Recognition of a gamma-glutamylcyclotransferase family protein by a nanobody

A loop proline, its ring locked onto its own backbone, marked one end of the binding site on a gamma-glutamylcyclotransferase family protein from Rubinisphaera. From there the site extended across neighbouring strands to the target's amino terminus. All structures and binding outcomes described here were computed, and no affinity measurement supports them.

Target sequence: MADATTEYLFVYGTLKRGFCREIALSGQHFVAEVATQPEFHLVDCGSYPGLMRQQPGRSIRGELFAIQPRLWNKLDKIEGTDIGLYRRIPVQLLAPYDNLVVQTYEYLGNPASLRDCGDCWTKQKSG

Starting nanobody: DVQLQASGGGSVQAGGSLRLSCVASQNISGFPQLGWYRQVPGSQRERVALILNDFLDYAGSVEGRFTISRDNAKNSIYLQMNNLKPEDSAVYYCRAANRGSYWGQGTQVTVSS

In silico complex, binder last:
Amino acid sequence: MADATTEYLFVYGTLKRGFCREIALSGQHFVAEVATQPEFHLVDCGSYPGLMRQQPGRSIRGELFAIQPRLWNKLDKIEGTDIGLYRRIPVQLLAPYDNLVVQTYEYLGNPASLRDCGDCWTKQKSG
Amino acid sequence: DVQLQASGGGSVQAGGSLRLSCVASQNISGFPQLGWYRQVPGSQRERVALILNDFLDYAGSVEGRFTISRDNAKNSIYLQMNNLKPEDSAVYYCRAANRGSYWGQGTQVTVSS
């Protein structure tokens, strides 16, 4: 039997509170502002960012949500996983949340010629 | 350095109840994560129940039977365990975490069928 009634999502882009897709997480619980282990970089895809693995990488700032497992289908559609725009991956967070099993969306597009966003994406209201 | 002292374990028949307590040597009221974990010999320590800021998280195997709580005045964390089952037998460890992670010494819970 699957025993989890709560799963954890790290968001770093348009799904964050105050950003253009925040309503996708309506009714879910914001837990904290958090950061990843330093194994990623964040690229600017125009109206949305892309999280990609890089070793050595950077800690990426974002938000941790506790979500109902049934929401994954909706989020996967929003992130275009069926067309290979993003994929859902596990992500390690910094303390004190390093003990949680957390997922996020990794960008699968070509990063060539895309600009680095640093450790935090700040373009609120971008579509 | 935070010292955590766990207590309240013991032996109980299936269907019984126990209440675990964990007292901290320092103020932990501002810690973003408090919780209880358990471990059987030969297995990794597993999450049982957490307080994540204002969110309560339970492993599915204990949801509805266990209740985590805190008493900031007593600098304490509790785990009320009801309707215990033999598979709940383990050493239970409390944890408090901020930038560091601090563990209690464990308290044995044994549930006989």

Numbering is sequential along each chain and follows no antibody scheme. In the starting model, the binder's CDR1, CDR3 and framework Tyr37 met the target loop carrying Pro96 and Asn99, while CDR2 lay across target strand residues Tyr8, His29, Val31 and Ala66. Each mutant was built on the current lead, the best design up to that point, and compared with it. All mutations were in the binder.

In p.Asp54Leu/p.Arg95Leu, CDR2 gave up an aspartate hydrogen-bonded to target His29, and CDR3 an arginine that rested against target Asn99 and hydrogen-bonded to it. The mutant's predicted binding outperformed that of the starting design, and it became the current lead. Leu54 found no lasting partner and Leu95 only grazed Asn99. However, binder Tyr37 and Arg47 gained hydrogen bonds to the backbone of target Asn99 and Thr6, respectively, and binder Leu52 reached target Tyr97. Removing the long, charged arginine may have let the binder settle more closely.

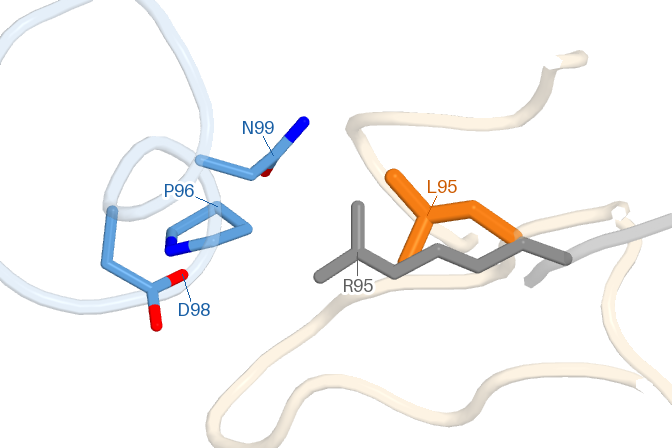
The p.Arg95Leu site beside target Pro96, Asp98 and Asn99, with the old side chain gray, the new one orange and target residues blue. Dashes in these pictures mark polar contacts in a single prediction; the text goes by what most predictions agree on, which may be fewer bonds.

The pair p.Asp57Leu/p.Ser101Gln replaced a CDR2 hydrogen bond partner of target Tyr8 and a CDR3 partner of target Asp98. It probably impaired binding severely, and the complex could not be modelled reliably. Leucine cannot accept a hydrogen bond from a tyrosine hydroxyl, which offered one explanation.

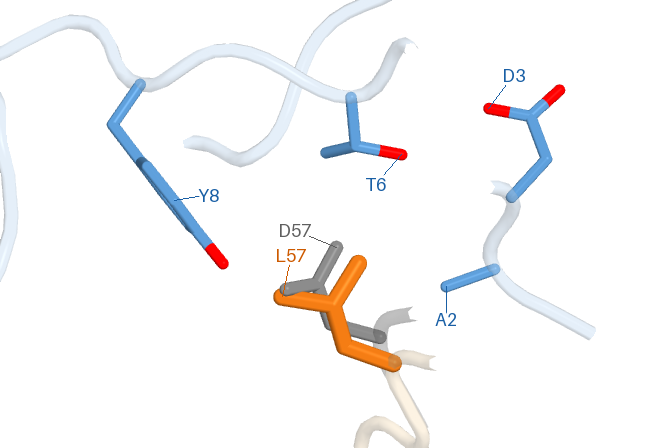
The p.Asp57Leu site with target Asp3, Thr6 and Tyr8.

The mutant p.Leu50Pro/p.Leu95Arg altered two leucines that only brushed the target, Leu50 of CDR2 at target Leu100 and Leu95 at target Asn99. In the calculations, it appeared to compromise binding heavily. No trustworthy arrangement emerged. Proline lacks a backbone amide hydrogen and may have disturbed the strand leading into the CDR2 turn, although the returning arginine could have contributed.

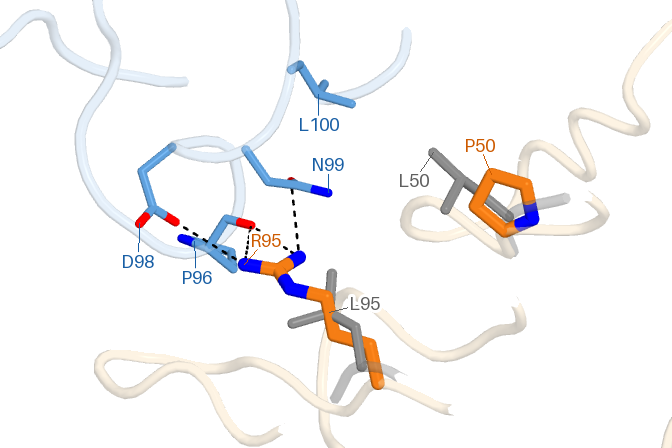
The p.Leu50Pro/p.Leu95Arg sites with target Asp98, Asn99 and Leu100.

The same lightly engaged leucines became acids in p.Leu50Asp/p.Leu95Glu. Predicted binding was far weaker than that of the current lead, and the binder's placement was uncertain. Carboxylates are costly to strip of water, so they may have been ill suited to a patch bordered by target Leu100 and Asp98.

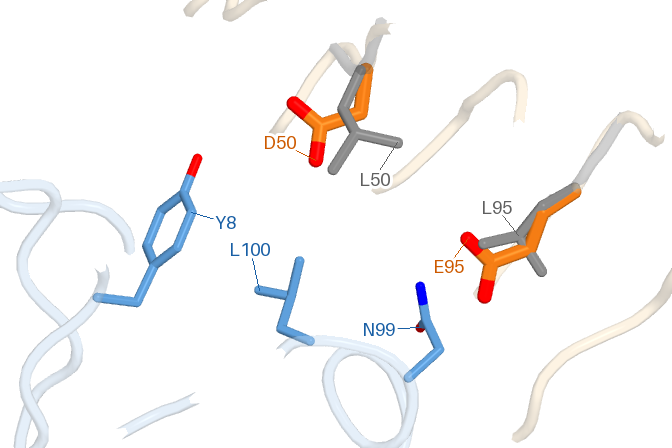
The p.Leu50Asp/p.Leu95Glu mutant laid onto the earlier design's pose, with target Tyr8, Asn99 and Leu100.

In p.Leu52Val/p.Ser101Gly, CDR2 Leu52 had nestled against target Tyr8, Val31 and Tyr97, and Ser101 had bonded to target Asp98. The predicted consequence was greatly weakened binding. The binder shifted, Val52 retained only Tyr97, and Gly101 made no persistent contact. Valine, one carbon shorter, was probably unable to span the hydrophobic patch, and the lost serine bond may have added to the cost.

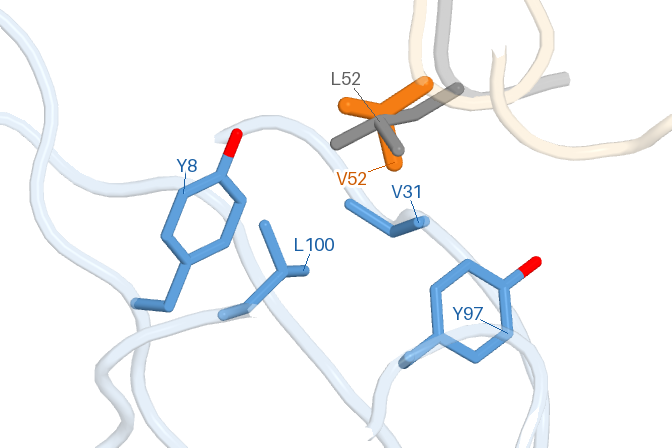
The p.Leu52Val site with target Tyr8, Val31, Tyr97 and Leu100.

The pair p.Gln33Trp/p.Ser101Gly removed hydrogen bonding side chains from both CDR1 and CDR3, Gln33 at the backbone of target Pro96 and Ser101 at target Asp98. Its computed binding fell far below the current lead's, with no dependable model of the complex. A rigid indole might not fit where a slender amide had reached the backbone.

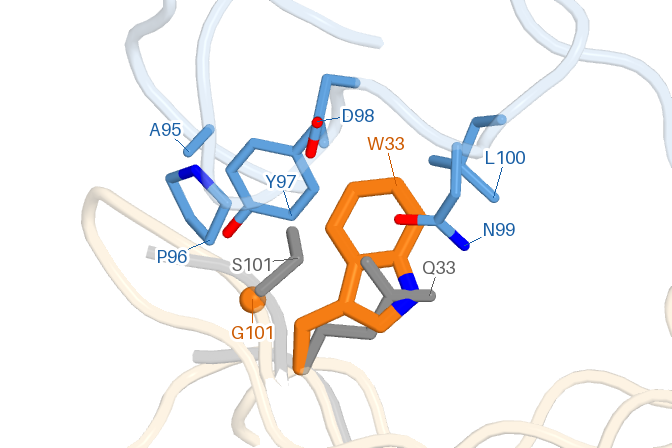
The p.Gln33Trp/p.Ser101Gly mutant laid onto the earlier design's pose, with target Pro96, Asp98 and Asn99.

With p.Leu50Phe/p.Phe55Asn, CDR2 gained a ring at Leu50, which had skimmed target Leu100, and lost the one that covered target Thr6, His29 and Ala66. This probably damaged binding badly. The binding geometry was unresolved, but a small polar amide would be expected to cover that surface poorly, and Phe50 may have crowded its neighbours.

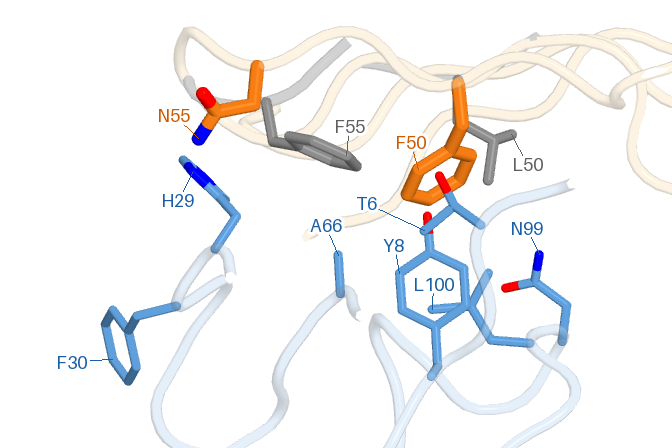
The p.Leu50Phe/p.Phe55Asn mutant laid onto the earlier design's pose, with target Thr6, His29, Ala66 and Leu100.

The mutant p.Asn53His/p.Phe55Ile changed that same phenylalanine together with CDR2 Asn53, which had hydrogen-bonded to target Tyr97 and the backbone of target Val31. By prediction, it appeared to undermine binding sharply, and no reliable pose was found. Histidine may not have matched the geometry of the amide's bonds, and isoleucine, though hydrophobic, offered no flat face.

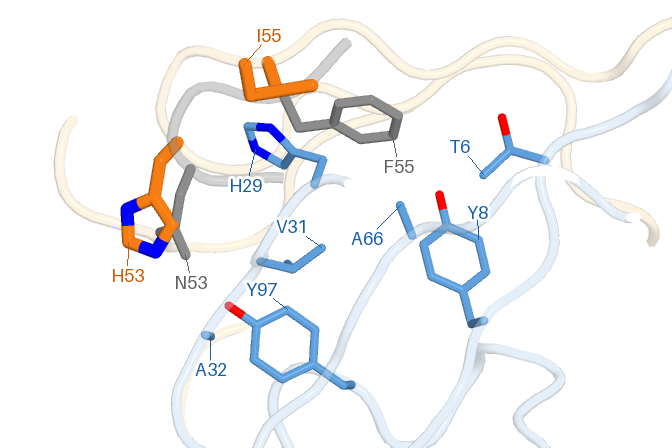
The p.Asn53His/p.Phe55Ile mutant laid onto the earlier design's pose, with target His29, Val31, Ala66 and Tyr97.

In p.Asp57Tyr/p.Leu95Tyr, tyrosines replaced the aspartate bonded to target Tyr8 and the leucine at the fringe of target Asn99. Modelled binding was much weaker than that of the current lead, and the complex was poorly defined. Tyrosine can hydrogen-bond, but its hydroxyl lies well beyond an aspartate's reach, and either ring may have been too large.

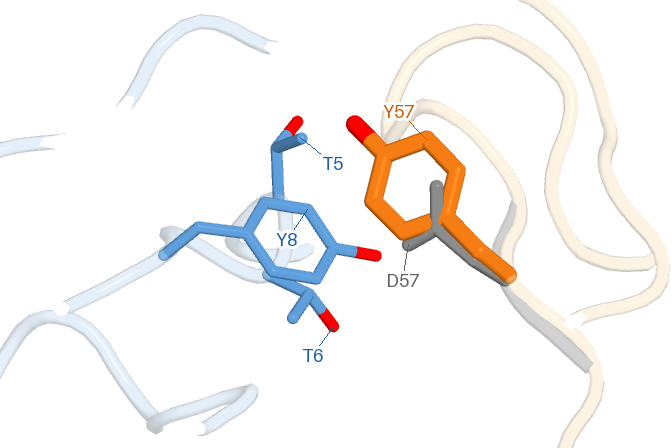
The p.Asp57Tyr site, with the mutant laid onto the earlier design's pose, beside target Thr5, Thr6 and Tyr8.

The pair p.Asn53Gly/p.Leu95Arg deleted the side chain bridging target Val31 and Tyr97 and restored arginine beside target Asn99. The computed result was a large loss of binding. Gly53 held nothing steadily, and Arg95 only skimmed target Pro96, Asp98 and Asn99. The contacts that binder Tyr37, Arg47 and Leu52 had gained earlier also vanished, suggesting that the whole interface had loosened.

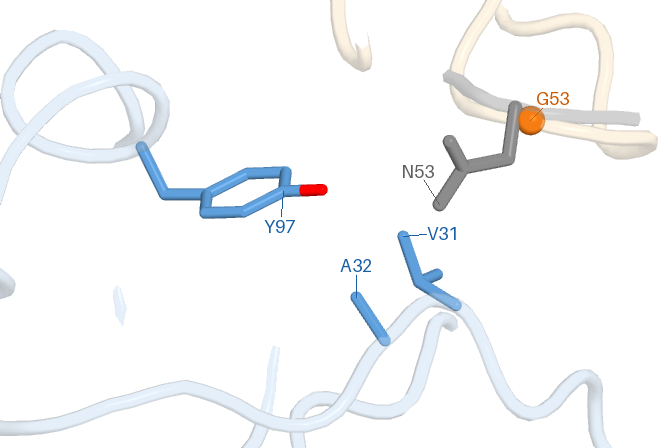
The p.Asn53Gly site with target Val31, Ala32 and Tyr97.

In p.Phe55Thr/p.Ser101Arg, the ring over target Thr6, His29 and Ala66 became a small side chain, and the serine at target Asp98 a long one. The mutant's predicted binding greatly underperformed the current lead's, and its position on the target was in doubt. Any attraction between arginine and Asp98 apparently failed to offset the added bulk or the missing ring.

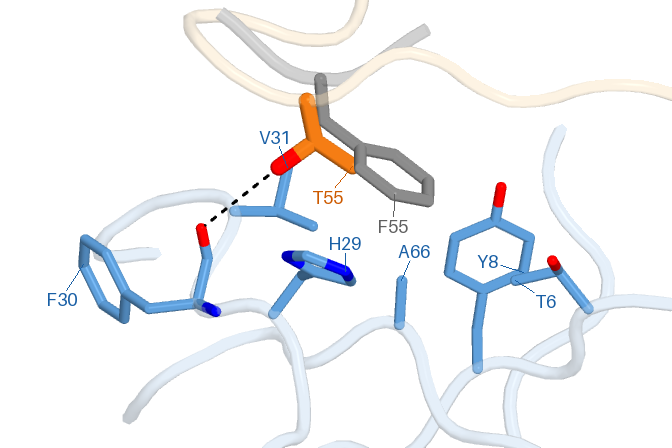
The p.Phe55Thr site with target Thr6, Tyr8, His29 and Ala66.

The mutant p.Asp57Phe/p.Arg99Tyr replaced the partner of target Tyr8 and a CDR3 arginine in glancing contact with target Ala95. It probably impaired binding greatly, and yielded no credible pose. Like leucine and tyrosine before it, phenylalanine at binder position 57 accompanied a steep decline, consistent with a need for a short polar group, though each had come with another mutation.

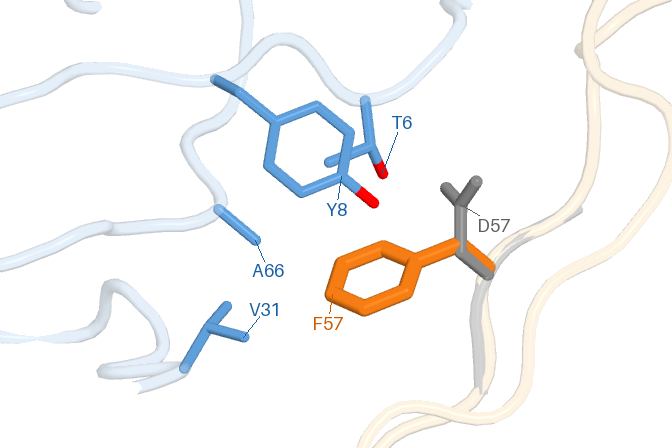
The p.Asp57Phe site, with the mutant laid onto the earlier design's pose, beside target Thr6, Tyr8 and Val31.

Both mutations in p.Leu52Ile/p.Ala59Gln lay in CDR2, where Leu52 sat against target Tyr8, Val31 and Tyr97 and Ala59 lightly met target Thr5. In the calculations, the pair appeared to be neutral, and the current lead was kept. Ile52 retained those partners and added target Leu100, binder Leu95 drew closer to target Asn99, and Gln59 stayed peripheral. Isoleucine presumably preserved the hydrophobic volume that valine had lacked.

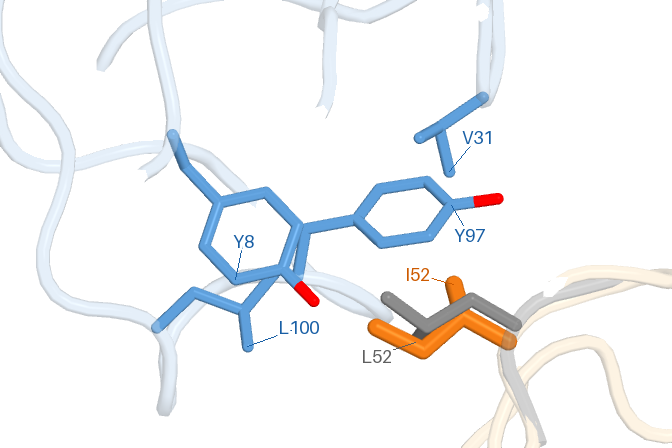
The p.Leu52Ile site with target Tyr8, Val31, Tyr97 and Leu100.

The pair p.Pro32Met/p.Arg99Phe changed the CDR1 proline resting on target Pro96 and the arginine near target Ala95. Predicted binding was far weaker than that of the current lead. Yet Met32 still lay against Pro96 and Phe99 still brushed Ala95, so the contacts did not explain the loss. Proline's rigidity may have helped to shape CDR1.

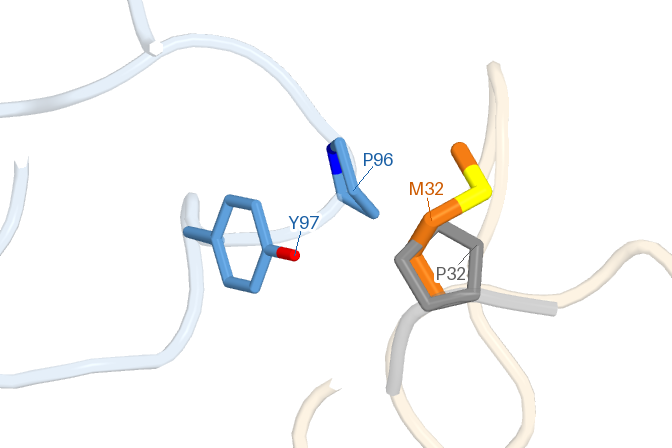
The p.Pro32Met site with target Pro96 and Tyr97.

In p.Leu54Asp/p.Ser101Val, a leucine without a regular partner reverted to aspartate, and the serine bonded to target Asp98 became valine. The predicted consequence was strengthened binding, and this mutant became the current lead. Asp54 recovered its hydrogen bond to target His29, while Val101 settled against target Asn99. Either could have supplied the gain, but the recovered bond suggested that the earlier improvement had owed more to Leu95 than to Leu54.

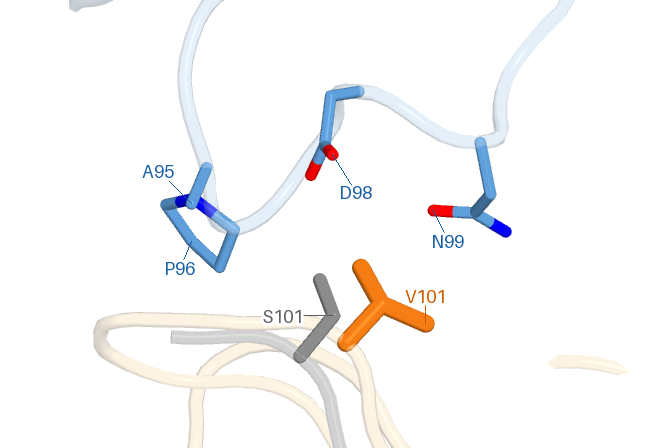
The p.Ser101Val site with target Pro96, Asp98 and Asn99.

The mutant p.Leu95Arg/p.Val101Ala changed two CDR3 residues at target Asn99, the leucine that grazed it and the valine that lay against it. Its computed binding underperformed the current lead's. Arg95 pressed against Asn99, but Ala101 lost its hold. Binder Arg47 and Gly60 lost hydrogen bonds to target Thr6 and Thr5, and binder Leu52 left target Tyr97. The Arg47 and Leu52 contacts had also gone with Arg95 before, hinting that its bulk altered the binder's seating.

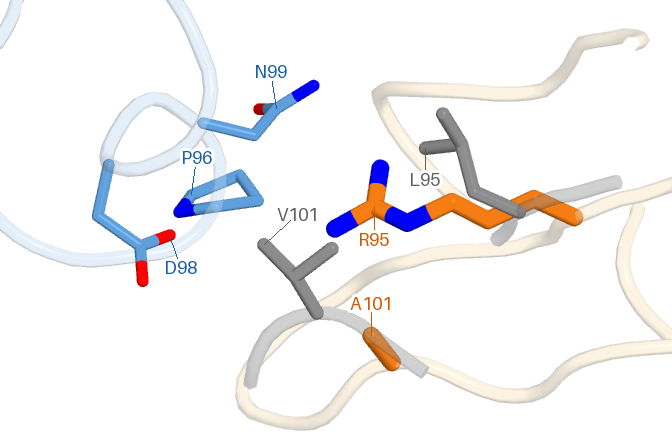
The p.Leu95Arg/p.Val101Ala sites with target Pro96, Asp98 and Asn99.

The pair p.Asn53Gly/p.Leu95Gln again removed the amide linking target Val31 and Tyr97, now with glutamine replacing the leucine near target Asn99. It probably weakened binding a great deal. Gln95 formed a hydrogen bond to Asn99, but Gly53 had no stable contact. Two large losses sharing Gly53 pointed to the asparagine as an anchor.

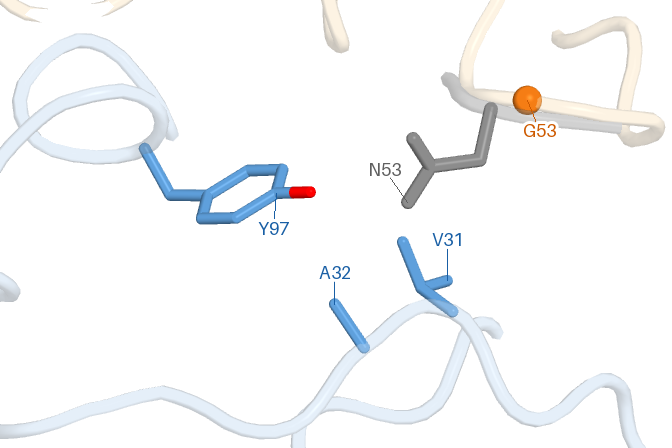
The p.Asn53Gly site with target Val31, Ala32 and Tyr97.

In p.Phe55Trp/p.Ala97Val, both side chains grew, Phe55 over target Thr6, His29 and Ala66, and CDR3 Ala97 against target Pro96. By prediction, this appeared to compromise binding severely. Trp55 kept those contacts and added packing and a hydrogen bond with target Tyr8, which binder Asp57 now also leaned on, and Val97 stayed on Pro96. However, binder Arg47 and Gly60 lost their bonds to the target, and binder Leu52 parted from target Val31. The extra bulk may have wedged the surfaces apart.

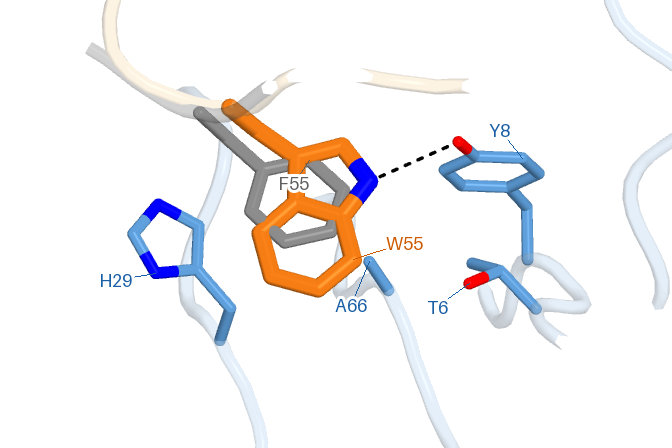
The p.Phe55Trp site with target Thr6, Tyr8, His29 and Ala66.

The mutant p.Leu52Val/p.Asn53Arg altered adjacent CDR2 residues that both engaged target Val31 and Tyr97, with Leu52 also touching target Tyr8. Its expected binding was far weaker than that of the current lead, and the complex could not be placed with confidence. A shortened hydrophobic side chain beside a long, charged one probably disrupted both packing and hydrogen bonding.

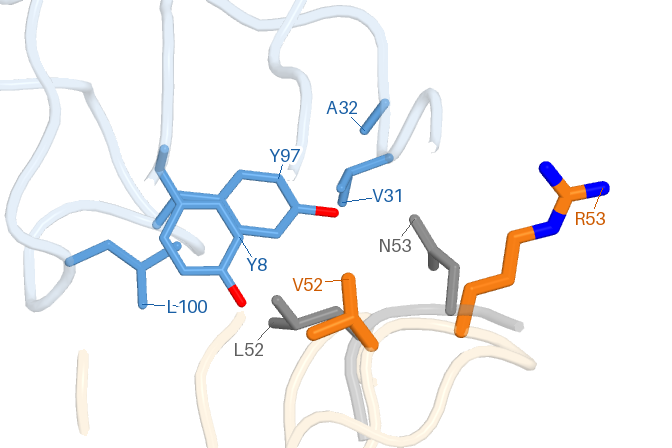
The p.Leu52Val/p.Asn53Arg mutant laid onto the earlier design's pose, with target Tyr8, Val31 and Tyr97.

The best design overall came from p.Leu54Asp/p.Ser101Val and differed from the start only by p.Arg95Leu/p.Ser101Val. Its predicted binding was far better than the starting nanobody's, and its interface was modelled with confidence.

Final nanobody: DVQLQASGGGSVQAGGSLRLSCVASQNISGFPQLGWYRQVPGSQRERVALILNDFLDYAGSVEGRFTISRDNAKNSIYLQMNNLKPEDSAVYYCLAANRGVYWGQGTQVTVSS

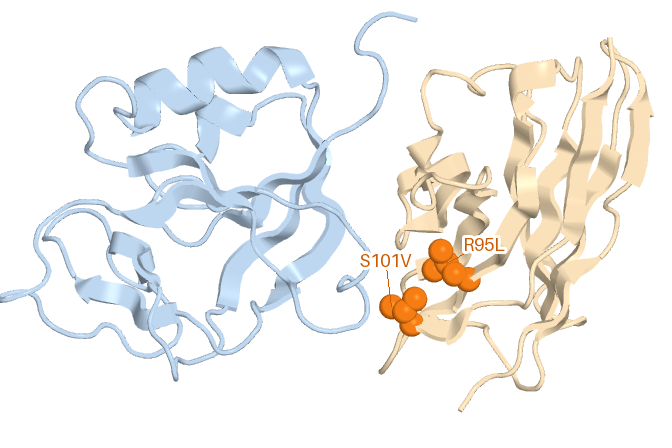
The whole final complex, with the target pale blue, the binder pale orange and the side chains that differ from the start as orange spheres.

Because mutations came in pairs, the preferences at single positions remained inferences. On the target's strands, the predictions favored a closely fitted CDR2: leucine or isoleucine at 52 against target Tyr8, Val31 and Tyr97, asparagine at 53 bonding to target Tyr97 and the Val31 backbone, and phenylalanine at 55 over target Thr6, His29 and Ala66. Binder aspartates at 54 and 57 paired with target His29 and Tyr8, although the former was less critical.

At the target's Pro96 to Asn99 loop, the predictions favored binder Pro32 and Ala97 for compact packing, Gln33 and Tyr37 for hydrogen bonds, and medium-sized aliphatic side chains at 95 and 101. Binder Arg47 and Gly60 secured the edge at target Thr6 and Thr5. The models argued against shrinking binder positions 52, 53 or 55, placing large side chains at 33 or 57, giving up Leu50, putting charge at 95 or rings at 99, and adding bulk that gained local contacts at the expense of the overall fit.